Engineer: What surface does the binder cover on this target, an MTH865-like family protein from Methanobacterium?

Analyst: A patch of helix, strand and loop, mixing hydrophobic, polar and acidic side chains. Every structure and outcome here is a computer prediction, with binding judged by a model's scoring of the interface.

Engineer: The target sequence is: MGIDEELHDRIVNALKGADFPINNYNKLMESFPHGRGGVCRAPGFEITVEDAITSLVEEDFPFNNAEDVAHVVIKRIRRGGIM

The starting minibinder, 94 residues long, is: SRYLEVVARSRSLRNRRGQPFLRLVFALASDDEDRQREIVGAAWVRLRPDGSPEIVSLRGKDKPAIRALIEEIVARFRANPGLRSGTRRMRIPD

What does changing the binder's arginine 23 to methionine do?

Analyst: Arg23, on the second strand, has no dependable contacts, since the starting design cannot be placed reliably. The mutant is inferior by the score. Its placement is also uncertain, so no contact explains this.

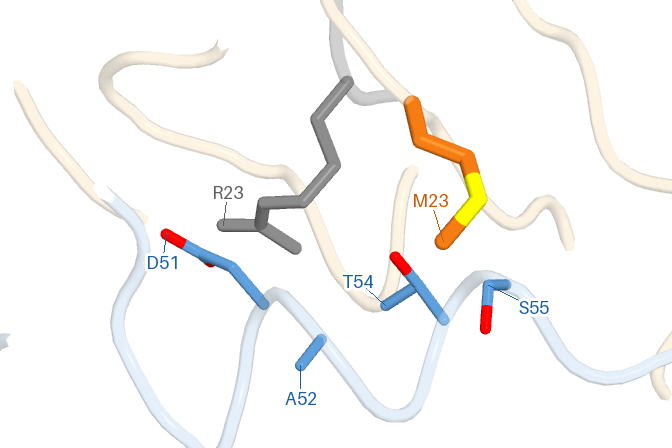
Arginine 23 to methionine near Asp51, Ala52, Thr54 and Ser55, with the old side chain gray, the new orange and target residues blue. Throughout, dashed lines are the polar contacts of just the one model drawn; the description keeps to bonds found in a majority of the models.

Engineer: And arginine 23 to isoleucine?

Analyst: From the same uncertain start, predicted binding is reduced. The pose stays unresolved. Both replacements remove a positive charge, which may matter against an acidic target.

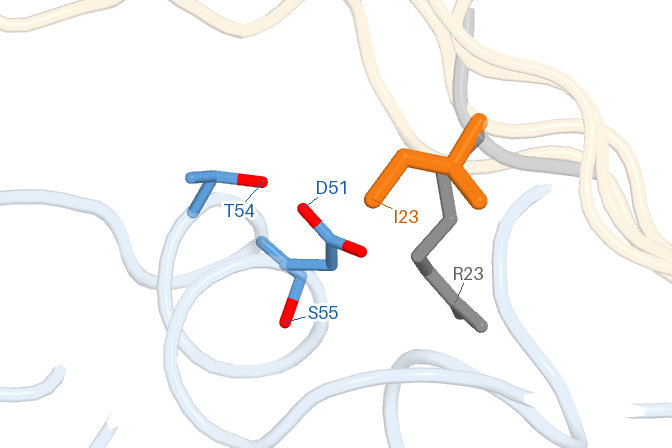
Arginine 23 to isoleucine near target Asp51, Thr54 and Ser55, with the old binder overlaid on the new pose.

Engineer: What about proline 20 to glutamate?

Analyst: Pro20, on that strand too, has no known partner. This mutant is expected to be a far stronger binder and becomes the parent sequence. It has a defined pose, yet Glu20 makes no lasting target contact. Proline lacks a backbone NH for strand pairing, so replacing it may stabilize the binder's sheet.

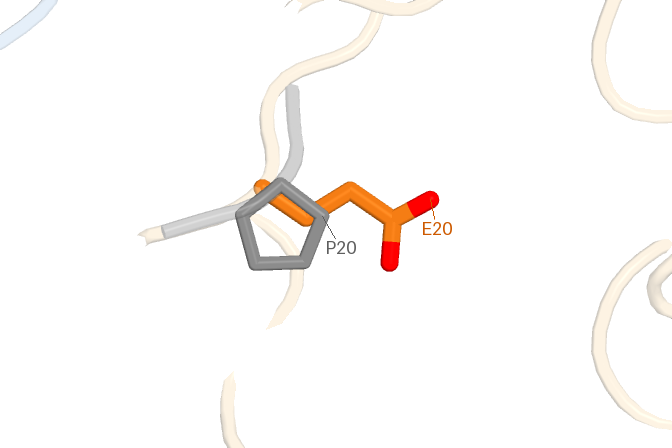
Proline 20 to glutamate, with no target residue close enough to draw.

Engineer: Glutamate 38 to isoleucine?

Analyst: This loop residue grazes the target's Asn26. The mutation is predicted to be neutral and is not kept. Isoleucine also just grazes Asn26, suggesting little depends on this contact.

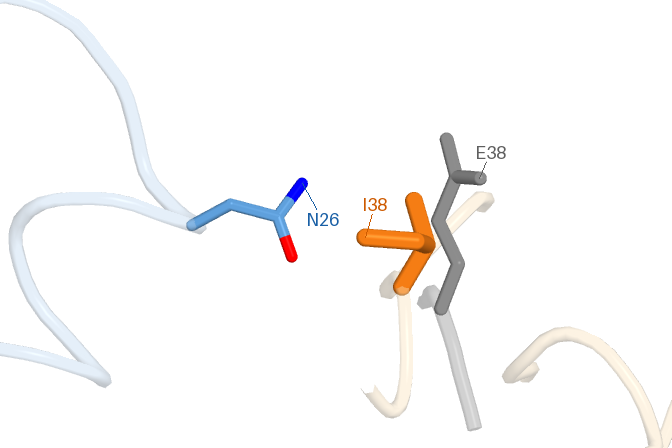
Glutamate 38 to isoleucine beside target Asn26.

Engineer: And its neighbour, isoleucine 39 to glutamine?

Analyst: Ile39 rests against the target's Tyr25. Predicted binding is essentially unchanged, so the parent sequence stays. Glutamine also lies against the ring, which apparently accepts a polar neighbour.

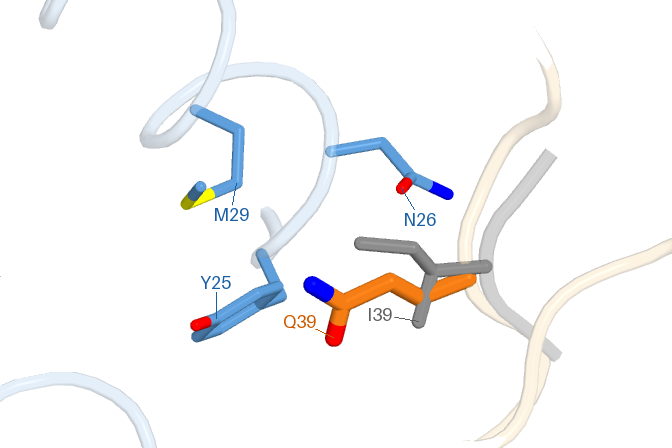
Isoleucine 39 to glutamine near target Tyr25, Asn26 and Met29.

Engineer: How about arginine 16 to phenylalanine, alanine 42 to glycine and arginine 59 to tyrosine together?

Analyst: Arg16, in a loop, leans on the target's Phe45, and Ala42 brushes its Thr54. Arg59, on the fourth strand, contacts target Tyr25 and Val57, hydrogen bonding to Tyr25 and the backbone of Thr54 and Leu56. The mutant is far inferior by the score. Phe16 shifts to target Met83, Gly42 loses contact, and Tyr59 keeps only the Tyr25 packing. Losing arginine's hydrogen bonds is a plausible cause, though not isolated.

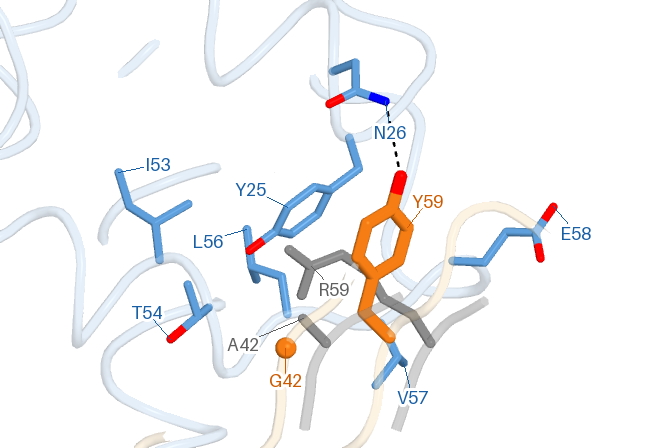
Arginine 59 to tyrosine and alanine 42 to glycine, with target Tyr25, Asn26, Ile53, Thr54, Leu56, Val57 and Glu58.

Engineer: Leucine 13 to histidine, arginine 23 to histidine and alanine 43 to glutamine?

Analyst: Leu13, on the first strand, nestles against target Phe45 and Ile47. Arg23 forms salt bridges with target Glu50 and Asp51 and hydrogen bonds to Thr54, which the binder's Ala43 skims. The combination is predicted to be strongly deleterious. No reliable pose remains. Histidine is shorter than arginine and mostly uncharged, so the bridges may fail, but any of these mutations could be responsible.

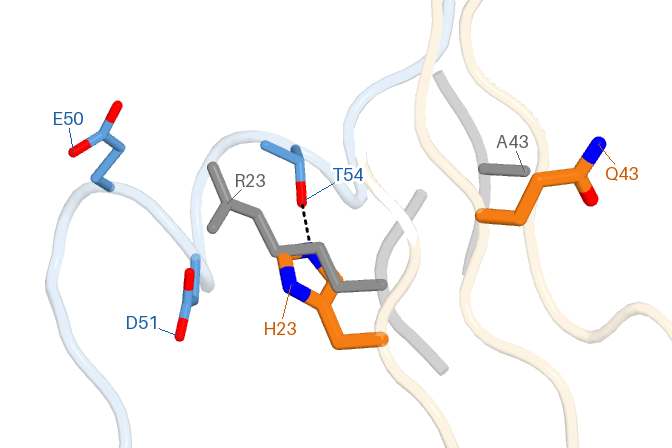
Arginine 23 to histidine and alanine 43 to glutamine, with target Glu50, Asp51 and Thr54.

Engineer: Arginine 11 to histidine, glutamine 19 to tyrosine and arginine 59 to asparagine?

Analyst: Arg11 pairs with the target's Asp51, Gln19 has no steady partner, and Arg59 holds its hydrogen bond network. A weaker binder is expected. His11 loses the salt bridge and Tyr19 finds no partner. Asn59 keeps its hydrogen bond to the target's Leu56 backbone but not those to Tyr25 and Thr54. Either arginine's reach could be what is missed.

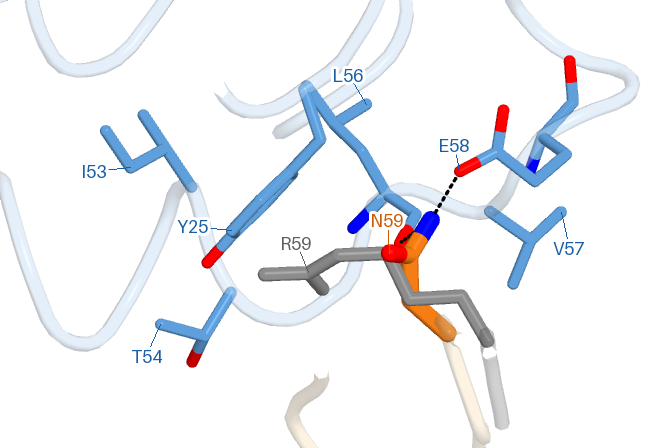
Arginine 59 to asparagine among target Tyr25, Ile53, Thr54, Leu56, Val57 and Glu58.

Engineer: Serine 57 to asparagine alone?

Analyst: Ser57, on the fourth strand, sits against the target's Ser55. Predicted binding is sharply reduced. Asparagine touches the same residue, so the contacts don't explain it; perhaps space is tight.

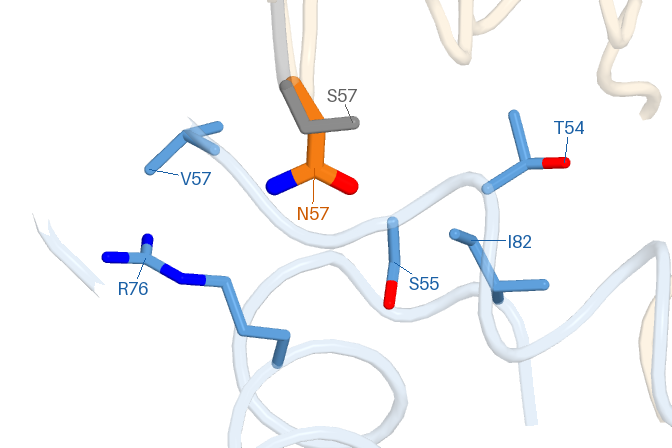
Serine 57 to asparagine, with target Thr54, Ser55, Val57, Arg76 and Ile82.

Engineer: Glycine 60 to arginine?

Analyst: Gly60, in a loop, hydrogen bonds through its backbone to the target's Glu58. The mutant is expected to be a much weaker binder. Despite its opposite charge, arginine hardly reaches Glu58, and the backbone bond disappears, along with some packing by binder Arg23, Trp44 and Ser57. The loop may need glycine's conformational freedom.

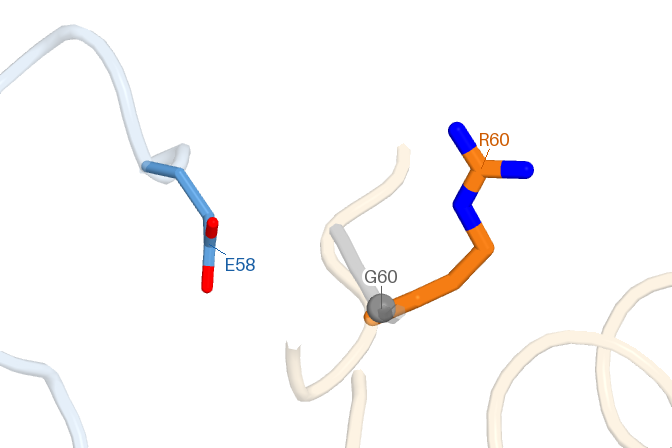
Glycine 60 to arginine beside target Glu58.

Engineer: What if glutamate 38 to isoleucine and isoleucine 39 to glutamine join arginine 88 to glutamate?

Analyst: Glu38 grazes target Asn26, Ile39 lies on Tyr25, and Arg88, on the fifth strand, has no stable contact. This set is predicted to be beneficial and becomes the parent sequence. Gln39 adds a backbone hydrogen bond to Asn26, Ile38 still only grazes it, and Glu88 stays off the interface. Both loop mutations are neutral alone, so the gain could come from their pairing, from Glu88, or from all three.

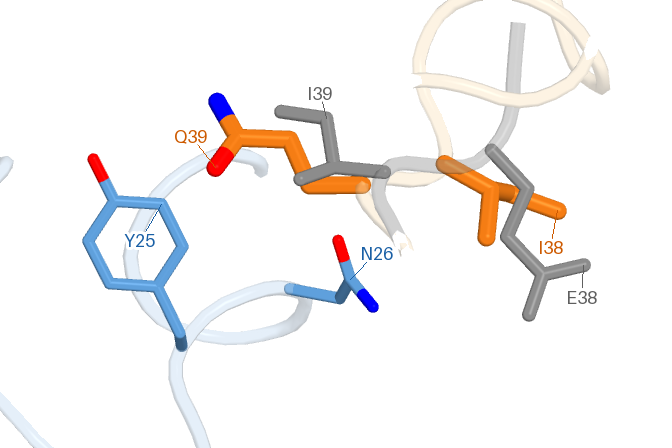
Isoleucine 39 to glutamine and glutamate 38 to isoleucine, with target Tyr25 and Asn26.

Engineer: Arginine 11 to valine, arginine 16 to phenylalanine and leucine 24 to methionine?

Analyst: Arg11 bridges to target Asp51, Arg16 lies on Phe45, and Leu24 skims Thr54. By the score, the mutant is greatly inferior, and it cannot be placed with confidence. Valine cannot form a salt bridge, and Phe16 appears in an earlier steep drop, but neither is isolated.

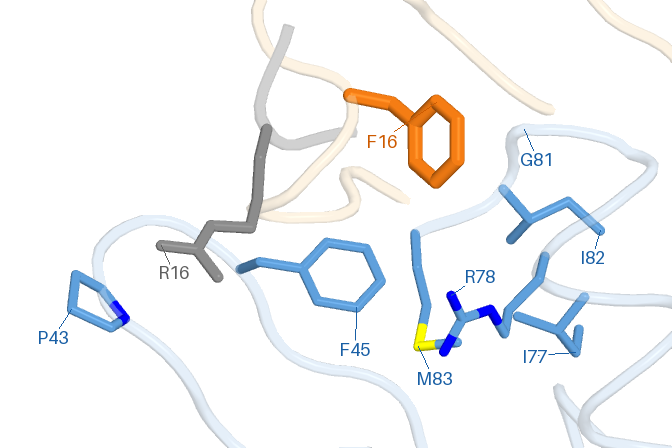
Arginine 16 to phenylalanine, overlaid on the parent sequence's pose, with target Pro43, Phe45, Ile77, Arg78, Gly81, Ile82 and Met83.

Engineer: Leucine 13 to isoleucine, phenylalanine 21 to leucine and alanine 43 to glutamine?

Analyst: Leu13 contacts target Phe45, Phe21 covers Gly81 and Ile82, and Ala43 brushes Thr54. Predicted binding is greatly reduced, and the pose becomes uncertain. Gln43 has now accompanied two lost poses and may crowd the interface, though the other mutations could contribute.

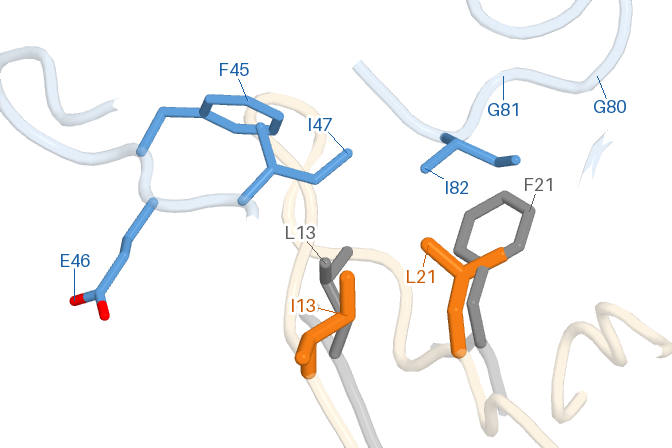
Phenylalanine 21 to leucine and leucine 13 to isoleucine, with target Phe45, Glu46, Ile47, Gly80, Gly81 and Ile82.

Engineer: Glutamine 19 to aspartate, isoleucine 38 to aspartate and glutamine 39 to threonine?

Analyst: Gln19 and Ile38 lightly touch target Gly81 and Asn26 respectively, while Gln39 engages Tyr25 and Asn26. The predicted effect is neutral, and the parent sequence stands. Asp19 and Thr39 lose contact, but Asp38 lies against Tyr25 and hydrogen bonds to it. Elsewhere, binder Arg23 regains a salt bridge to target Glu50. The gains may offset the losses.

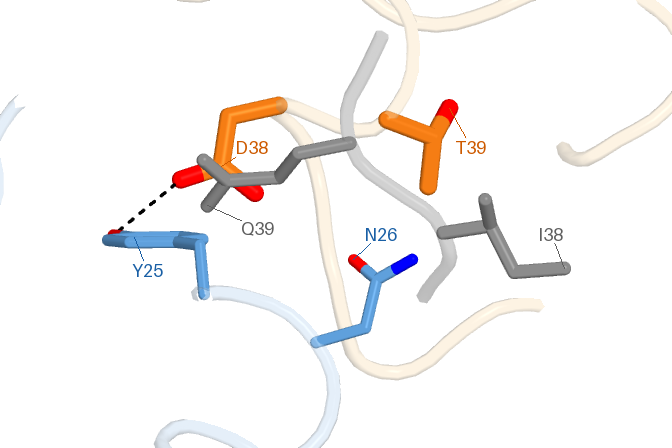
Glutamine 39 to threonine and isoleucine 38 to aspartate, with target Tyr25 and Asn26.

Engineer: Phenylalanine 21 to leucine, glutamine 39 to valine and serine 57 to asparagine?

Analyst: The old residues meet target Gly81 and Ile82, Tyr25 and Asn26, and Ser55, respectively. This mutant is expected to be a weaker binder. Leu21 loses Gly81, Val39 preserves both contacts, and Asn57 adds a hydrogen bond to the Ser55 backbone, while binder Arg59 loses its bond to Tyr25. Asn57 is a suspect given its earlier result, though the missing aromatic ring may also matter.

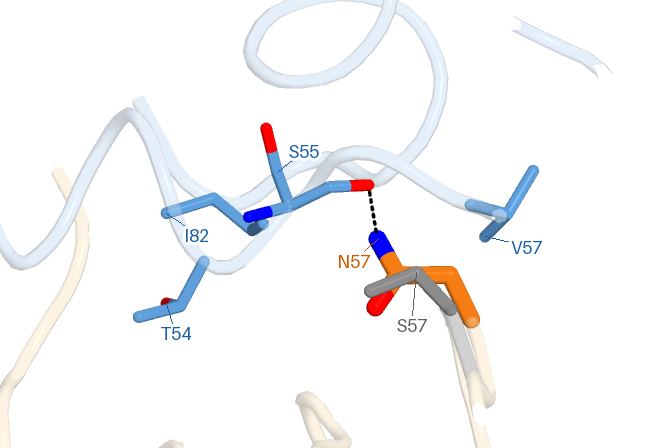
Serine 57 to asparagine, with target Thr54, Ser55, Val57 and Ile82.

Engineer: Leucine 13 to isoleucine by itself?

Analyst: Leu13 rests on the target's Phe45. The mutant is about level by the score and is not kept. Isoleucine preserves that hydrophobic contact, so the earlier lost pose probably involves its companion mutations.

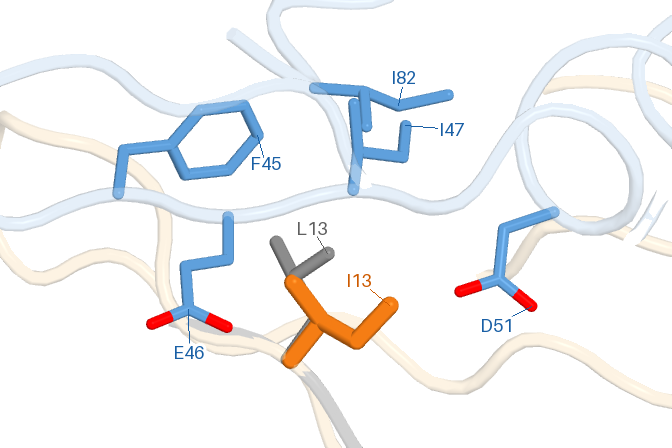
Leucine 13 to isoleucine, with target Phe45, Glu46, Ile47, Asp51 and Ile82.

Engineer: Valine 25 to histidine?

Analyst: Val25, on the second strand, just reaches the target's Thr54. Predicted binding is about unchanged, leaving the parent sequence in place. His25 touches target Glu50 and hydrogen bonds to Thr54, perhaps only repaying the cost of displacing water.

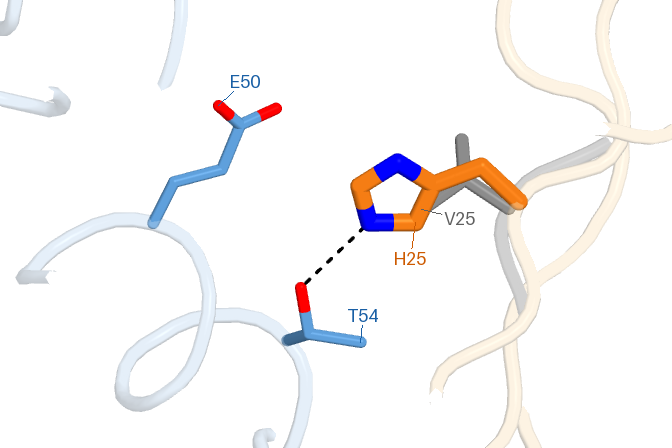
Valine 25 to histidine, with target Glu50 and Thr54.

Engineer: Which design comes out best, and what does this target want?

Analyst: The one carrying proline 20 to glutamate, glutamate 38 to isoleucine, isoleucine 39 to glutamine and arginine 88 to glutamate. It is expected to be a far stronger binder than the start, with a confidently modelled interface.

Its sequence is: SRYLEVVARSRSLRNRRGQEFLRLVFALASDDEDRQRIQVGAAWVRLRPDGSPEIVSLRGKDKPAIRALIEEIVARFRANPGLRSGTERMRIPD

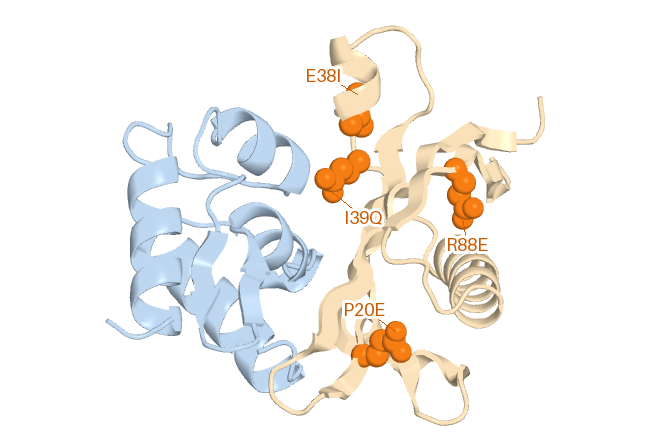
The final complex, with the target pale blue, the binder pale orange and side chains that differ from the start as orange spheres.

Analyst: The predictions favor long, positive side chains at binder positions 11 and 23, facing the target's Asp51, and Arg59 for hydrogen bonds to its Tyr25 and nearby backbone. They favor leucine or isoleucine at 13, with Arg16, against target Phe45, and probably an aromatic at 21 over Gly81 and Ile82. The binder's Trp44 spans target Asp51, Thr54, Ser55 and Ile82, and its Lys63 pairs with Glu58, though neither is varied. Binder positions 25, 38 and 39 look tolerant.

They favor keeping serine at 57 and glycine at 60, and avoiding proline in the strand at 20. With less certainty, since these appear only in combinations, they also disfavor phenylalanine at 16 and glutamine at 43.